Mutating a nanobody against a Methanosarcinaceae protein

The target is a membrane targeting/translocation system protein from Methanosarcinaceae, or possibly one domain of it.

Target sequence: MPYPIIDSHCHLDFPKFNPDREEAIHRARKAGVVGMVNSGISLKGNRMSLELAEKNEDIHASLGLSPDIGRGGTDDVINSILSQIEDNAGKAVAIGEAGLDFQDCKTNEERERQTASFKKVIELAKDLEKPLVVHARMAEAEVLELVRNVDTVIYHCYSGSPETMQEIVDAGYYISLATLVCFSEHHQALAAEVPPENLLLETDSPFLSPRKGRNEPAYIVDSIPVVAQLKEMKPAEIARTVTGNARRIFKI

Starting nanobody, numbered sequentially rather than by an antibody scheme: QVQLVESGGGMVQPGGSLRLSCAASGFTLNEYFMSWVRRAPGKGPEWVSTILDRRGFTYYADSVKGRFTISRDNAKNTLYLQMNSLKPEDTALYYCARADGFEGLKTGSFHWGQGTQVTVSS

Predicted structure:
């Protein structure tokens, strides 16, 4: 009994999918996944995301610059990624994943470099009028202050406080919950509280598997009944709502 | 081949501290859910703490929350458990375990290490 559902954030380009990427895509379709937003984080990942989108009508590319590269990459690498994003924006549904991960920054200089790189991605998203998909770790409020003038922002795999979530929602932005919702009390509390019109679902595959082994886009279906129970809504209604949100946000 | 080798156990007085280490080989540690599980004398396995794959979220059993900290050093492919304010009830054989997704955590489907003994004597 598949519910049509979009996986709003996955990494089908990652090496963990090299043995069976095509089979994982087929399993997702069989499970009822009608769209997959593949988020690149590097030159290679962005290129592969574009290739997947070109070959598959139900796979959509997002073009990003990871916080790790923003923190530690050379100016040449960072500028190459920014040019790649600008040159290929017409083929992408979003810009991202990009953002701040202060858990991994050891010094104020590293935080400043990461922030400077993220600001450049923010300006591209504004100039190109594309949704911005953000990564925020131990920096959710800081990201919000930086992105306030962007029209459409999605916090992928949101894991911050309910208080910061309310501020994000009040700004008109979106919360994407990963398959963590299947086993994390914190994320279950977030799912119960977030308004359905601000909610997306994702797998963040290959990570955060709710089942044995590697996560994959097909496993997003495990989140549907969990979120439905938490929100006291029917599973079909949850799937329809979050799919509709994704279609509106990403224009797919 | 997947190998997990624990070290750092020993005897300590109540209120003391120990740091357990788990050297992983045959896989990249931060690509999996990694757990500490302990077995007290005459008892079954008790989950202690988990750190998730690259997302790195941490979870703790109520009995250890605030006293124990799970961490890892990805460059050394090593998992740690810092144990503070140790109590006699923390006496157990401590295992480093690689879980196979959330279902592996729930069902206890782990790749196990050999264990390291922690003894807290009053």
């Amino acid at each position: 009994m598949p519910y049509p559902i979009i996986d709003s954030h996955c990494h089908l380009d990652f090496p963990k999918f090299n043995p069976d990427r095509e089979e994982a895509i087929h399993r997702a379709r069989k499970a009822g996944v009608v769209g997959m937003v593949n988020s690149g984080i590097s030159l290679k990942g962005n290129r592969m995301s574009l290739e997947l989108a070109e070959k598959n009508e139900d796979i959509h590319a997002s073009l990003g610059l990871s916080p790790d590269i923003g923190r530690g990459g050379t100016d040449d690498v960072i500028n190459s990624i920014l040019s790649q994003i600008e040159d290929n924006a017409g083929k992408a549904v979003a810009i991202g994943e990009a953002g701040l991960d202060f858990q991994d920054c050891k010094t104020n200089e590293e935080r400043e470099r990461q922030t400077a790189s993220f600001k450049k991605v923010i300006e591209l998203a504004k100039d190109l009028e594309k949704p911005l998909v953000v990564h925020a770790r131990m920096a959710e409020a800081e990201v919000l202050e930086l992105v306030r003038n962007v029209d459409t922002v999605i916090y992928h795999c949101y894991s911050g406080s309910p208080e910061t979530m309310q501020e994000i929602v009040d700004a008109g932005y979106y919360i994407s919950l990963a398959t963590l919702v299947c086993f994390s009390e914190h994320h279950q509390a977030l799912a119960a509280e977030v308004p359905p019109e601000n909610l997306l679902l994702e797998t963040d595959s290959p990570f955060l598997s709710p089942r044995k082994g590697r996560n994959e886009p097909a496993y997003i279906v495990d989140s549907i009944p969990v979120v439905a129970q938490l929100k006291e809504m029917k599973p079909a209604e949850i799937a329809r709502t979050v799919t509709g949100n994704a279609r509106r946000i990403f224009k797919i | 081949q997947v190998q997990l080798v624990e070290s750092g156990g020993g005897m300590v007085q109540p209120g003391g501290s120990l740091r357990l280490s788990c050297a992983a080989s045959g896989f990249t540690l931060n690509e999996y859910f990694m757990s500490w599980v302990r077995r007290a004398p005459g008892k079954g396995p008790e989950w202690v703490s988990t750190i998730l794959d690259r997302r790195g979220f941490t979870y703790y059993a109520d009995s250890v929350k605030g006293r124990f900290t799970i961490s890892r050093d990805n460059a050394k492919n090593t998992l740690y458990l810092q144990m503070n304010s140790l109590k006699p009830e923390d006496t157990a054989l401590y295992y480093c375990a690689r879980a196979d997704g959330f279902e592996g955590l729930k069902t206890g489907s782990f790749h196990w290490g050999q264990g390291t003994q922690v003894t807290v004597s009053s």

All structures and binding changes here are computed predictions, and none has been checked by measurement.

Step 1. Is F33M+F57Y in the binder deleterious to binding?

Prediction: Yes, severely. In the starting binder, F33 in CDR1 rests against target F183 and L208, and F57 in CDR2 against target R137, S159 and L180. The mutant cannot be placed reliably on the target, and neither mutation can be blamed alone. Both are dropped.

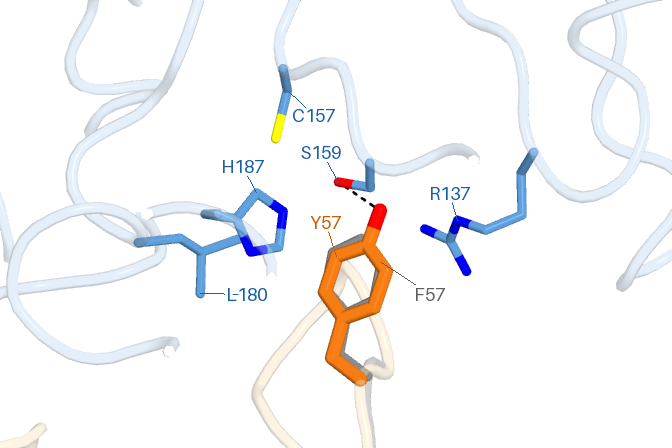
F57Y near target R137, S159 and L180, with the old side chain gray, the new one orange and target residues blue. These views use one predicted model apiece and draw its polar contacts as dashes; the text counts only contacts that most of the models share.

Step 2. True or false: with D53L, the binder no longer binds as well as the best design so far.

Prediction: True, it binds far less well. Binder D53 in CDR2 touches target F207 and hydrogen-bonds to the backbone of target L208. A leucine side chain cannot make that bond, which may explain why no convincing complex emerges. D53 stays.

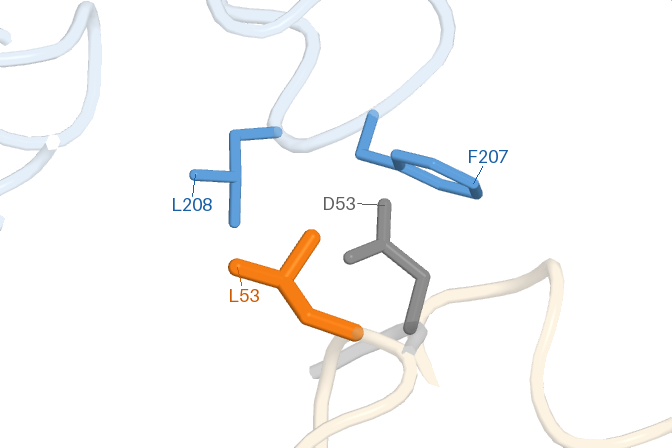
D53L laid onto the earlier design's pose, beside target F207 and L208.

Step 3. Is L52I worth making in the binder?

Prediction: Not for binding; little change is expected. In CDR2, leucine contacts target F183 and L208, while isoleucine keeps only L208. Binder F33 loses target L208, and binder E31 trades its backbone hydrogen bond to target K16 for a salt bridge. A similar hydrophobic side chain seems tolerated, but L52 is retained.

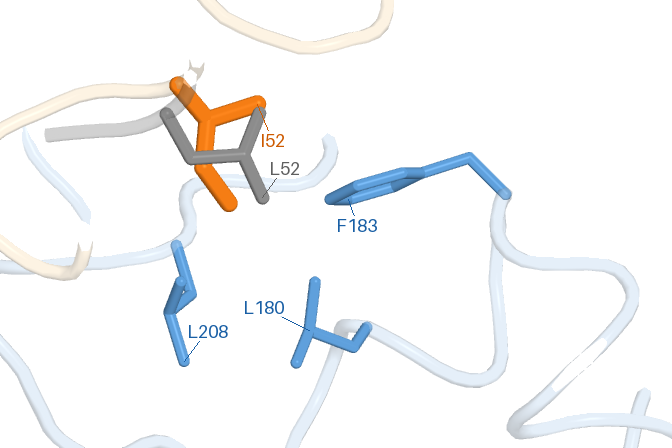
L52I with target L180, F183 and L208.

Step 4. Does D53E harm binding to the target?

Prediction: Yes, it does. Glutamate preserves the contacts with target F207 and L208. Elsewhere, binder R55 gains a hydrogen bond to target H135, and binder D100 loses its bond to the target G213 backbone. The local contacts do not explain the decline, though the longer side chain may shift the fit. It is not kept.

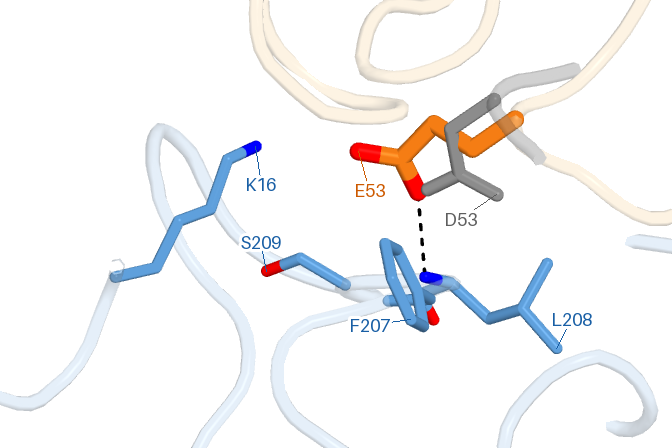
D53E among target K16, F207, L208 and S209.

Step 5. True or false: F33N+F102W weakens binding relative to the best design so far.

Prediction: True, it binds less well. The small, polar N33 gives up the packing against target F183 and L208. In CDR3, W102 keeps target F183 and the backbone hydrogen bond with target S209 but loses P210. Binder D100 also loses its contacts with target K212 and G213. Reduced hydrophobic contact is a plausible cause, and the pair is discarded.

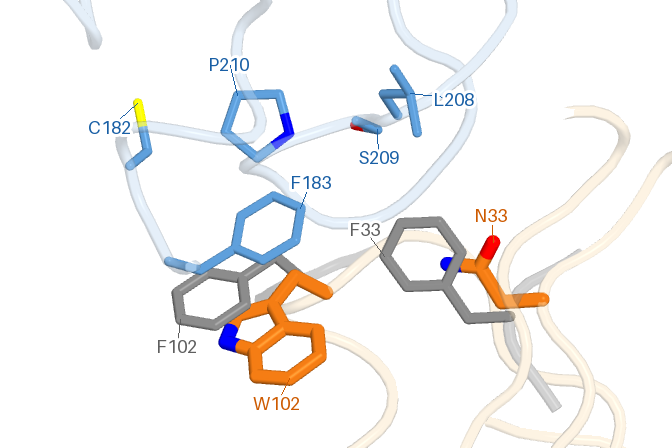
F33N+F102W near target F183, L208, S209 and P210.

Step 6. Consider F57D+F102Y for the binder. Is it worth it?

Prediction: Not for binding, which stays about level. D57 replaces aromatic packing with a salt bridge to target R137. Y102 retains the phenylalanine's contacts and adds a backbone hydrogen bond with target R211, while binder R54 gains polar contacts with target H11 and E97. Gains and losses may cancel, and the starting design stands.

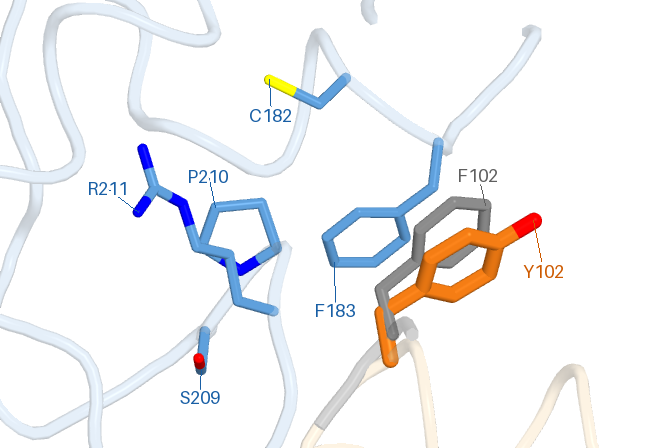
F102Y with target F183, S209, P210 and R211.

Step 7. Is D100W+E103D deleterious to binding?

Prediction: Yes, deleterious. In CDR3, D100 lies against target K212 and bonds to the G213 backbone; W100 lies against target G213 and R214 and bonds through its own backbone. The shorter D103 loses glutamate's contacts with target R211 and K212, and binder F102 loses target P210. Either mutation could be responsible, and neither is kept.

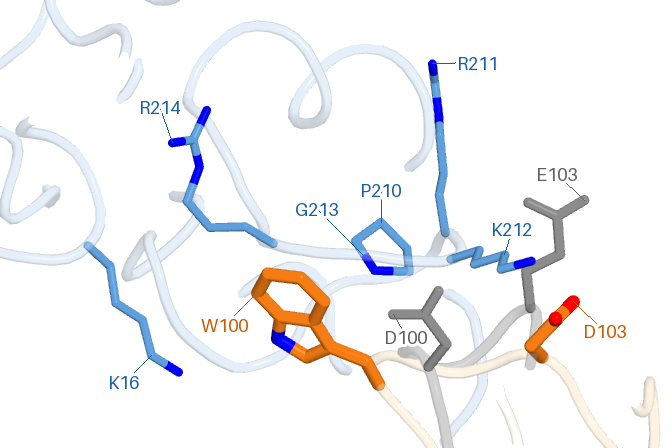
D100W+E103D along the target loop from P210 to R214.

Step 8. True or false: with F33M+F102I, the binder falls short of the best design so far.

Prediction: True, and by a wide margin. Both original rings lean on target F183, and without them the modelled placement is uncertain. Aromatic packing may matter at this patch, so far as a double mutation can tell. Both phenylalanines stay.

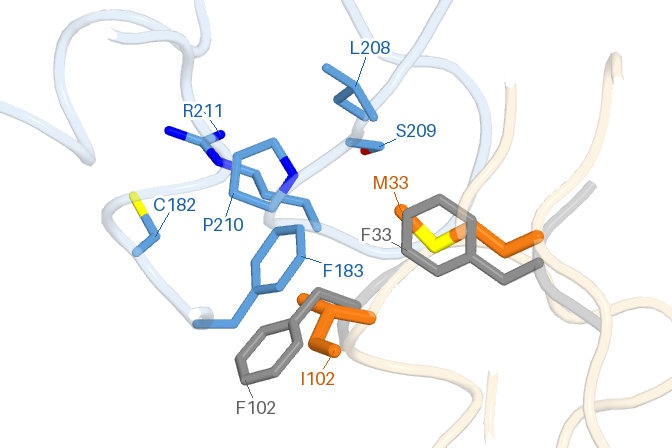
F33M+F102I near target F183, L208 and P210.

Step 9. Would L52A+D100E be worthwhile?

Prediction: Probably not; binding is expected to fall. Alanine removes most of the side chain that meets target F183 and L208, and glutamate lengthens the acid beside target K212. No dependable arrangement emerges to show which matters, and the pair is set aside.

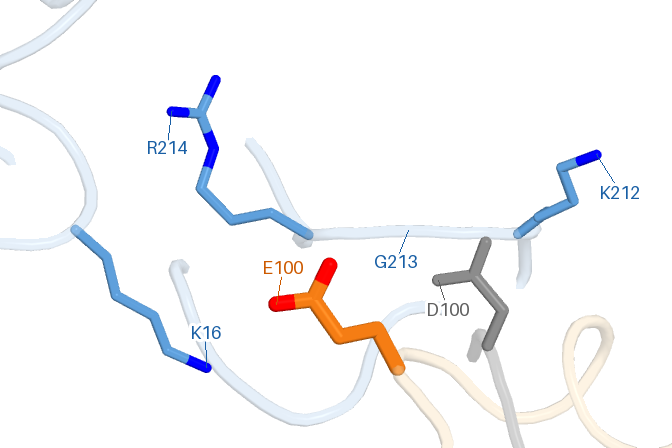
D100E near target K16, K212, G213 and R214.

Step 10. Does R54I+F102L hurt binding?

Prediction: Yes, it weakens it. I54 in CDR2 still touches target F207, and L102 still meets target F183, P210 and the S209 backbone. A charge and an aromatic ring are gone, but the contacts do not account for the loss. Neither mutation goes forward.

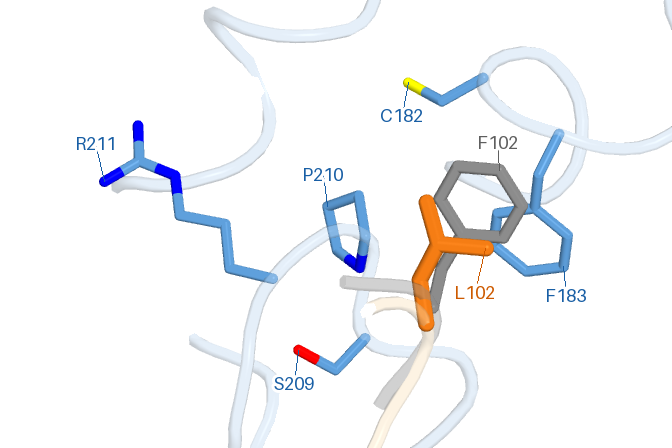
F102L beside target F183, S209 and P210.

Step 11. True or false: D100G+F102G leaves the binder weaker than the best design so far.

Prediction: True, much weaker. The glycines remove side chains that meet target K212, F183 and P210, and they may also make CDR3 floppier. The mutant finds no trustworthy position on the target and is dropped.

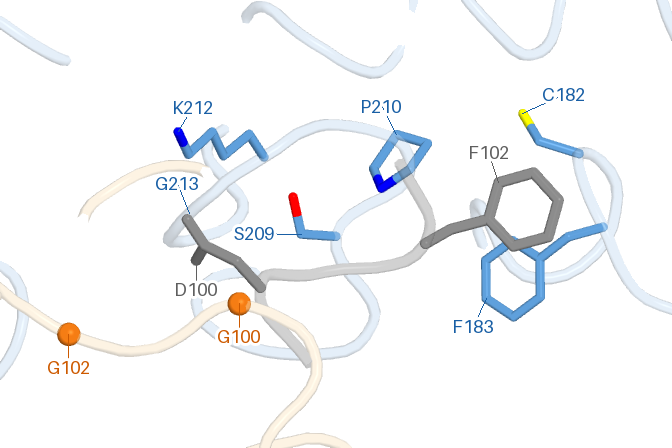
D100G+F102G laid onto the earlier design's pose, near target F183, P210, K212 and G213.

Step 12. What about Y59R for the binder? Is it worth making?

Prediction: Probably not; weaker binding is expected. Y59 in CDR2 sits against target S184 and hydrogen-bonds to it, whereas arginine only grazes target F183. Binder D100 also loses its hold on target K212 and G213. Tyrosine's ring and hydroxyl appear to suit this spot better, and Y59 stays.

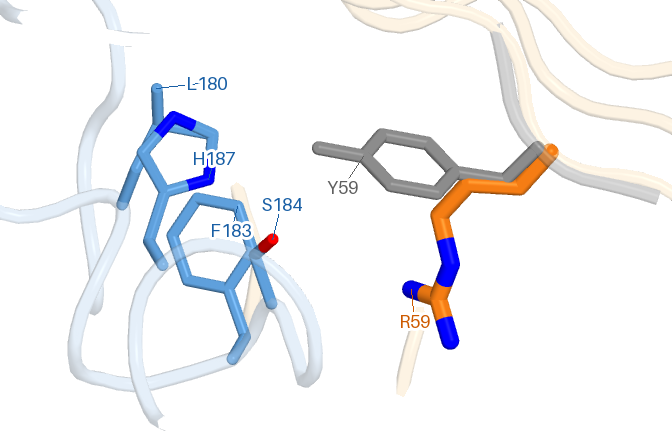
Y59R with target L180, F183, S184 and H187.

Step 13. Is G104A+F110Y deleterious to binding?

Prediction: No, it is advantageous. Neither CDR3 position has a stable target contact beforehand; afterward A104 just brushes target K212, and Y110 still has none. Binder F102 gains a backbone hydrogen bond with target R211. Binder D100 moves its packing from target K212 to G213 and loses its side-chain bond there. The benefit may come indirectly from loop shape. Together, the mutations give the new best design so far.

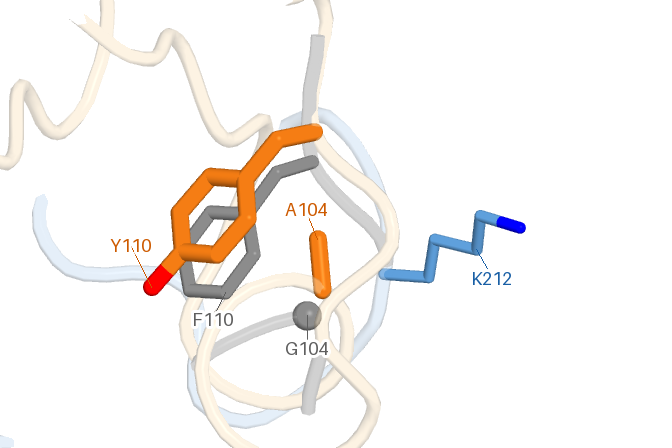
G104A+F110Y with target K212.

Step 14. True or false: adding D100L+S109D makes the binder bind less well than the best design so far.

Prediction: False; it binds better. L100 keeps the backbone hydrogen bond and packing with target G213 and also reaches target R214. In CDR3, S109 only skims target K212, but D109 forms a salt bridge with it. Binder E31 gains a salt bridge to target K16 too. Relocating the negative charge may suit the target's basic loop, although neither mutation is tested alone. Both are carried forward.

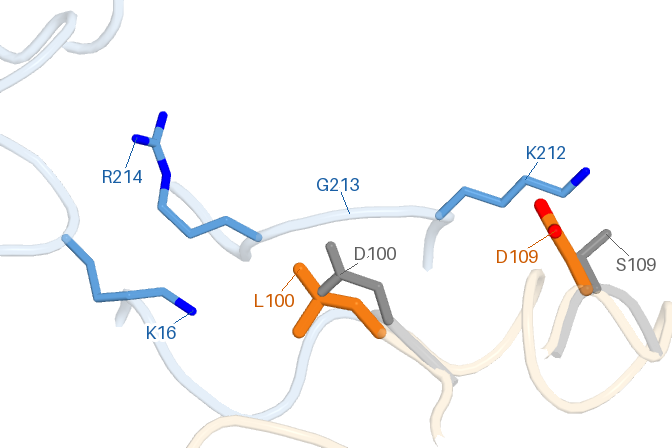
D100L+S109D with target K16, K212, G213 and R214.

Step 15. Is R55G worth adding to the binder?

Prediction: Probably, yes; a gain in binding is expected. In the best design so far, R55 in CDR2 contacts target C157 and L208 but lies close to the positive charge of target R137. G55 instead hydrogen-bonds through its backbone to target Q103 and R137. Binder F33 loses target F183, and binder E31 returns from a salt bridge to a backbone bond with target K16. Relief of charge repulsion is a likely reason for the gain, and the mutation is kept.

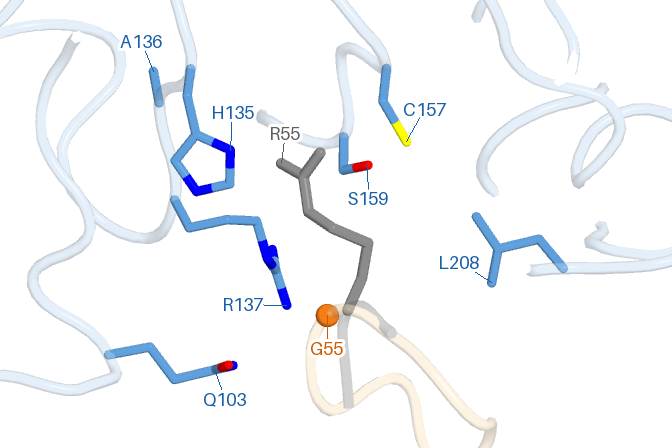
R55G among target Q103, R137, C157 and L208.

The best design overall carries R55G+D100L+G104A+S109D+F110Y. It is predicted to bind far better than the start, with a confidently modelled interface.

Final sequence: QVQLVESGGGMVQPGGSLRLSCAASGFTLNEYFMSWVRRAPGKGPEWVSTILDRGGFTYYADSVKGRFTISRDNAKNTLYLQMNSLKPEDTALYYCARALGFEALKTGDYHWGQGTQVTVSS

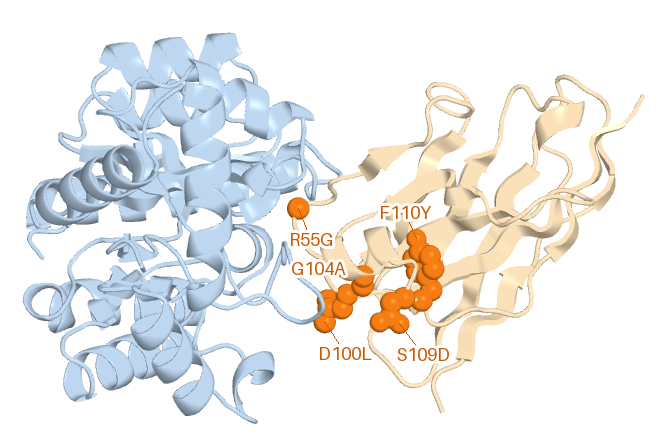
The final complex, with the target pale blue, the binder pale orange and side chains that differ from the start as orange spheres.

The predictions favor a binder that covers target F183, L208 and P210 with hydrophobic side chains: phenylalanine at 33, leucine or isoleucine at 52, and phenylalanine or perhaps tyrosine at 102. They favor the short aspartate at binder 53 for bonding to the target L208 backbone, and tyrosine over arginine at binder 59. In the final model, binder E31 meets target K16, binder R54 pairs with target D204, and binder F57 covers the surface around target L180.

Near target R137, they favor glycine at binder 55 over a positive side chain. Along the basic target loop from R211 to R214, they favor binder L100 and E103 for packing and an acid at 109 facing target K212, supported by A104 and Y110 as a pair. They disfavor lengthening binder D53 or making it hydrophobic, and combinations that shrink L52 or remove the rings at 33 or 102.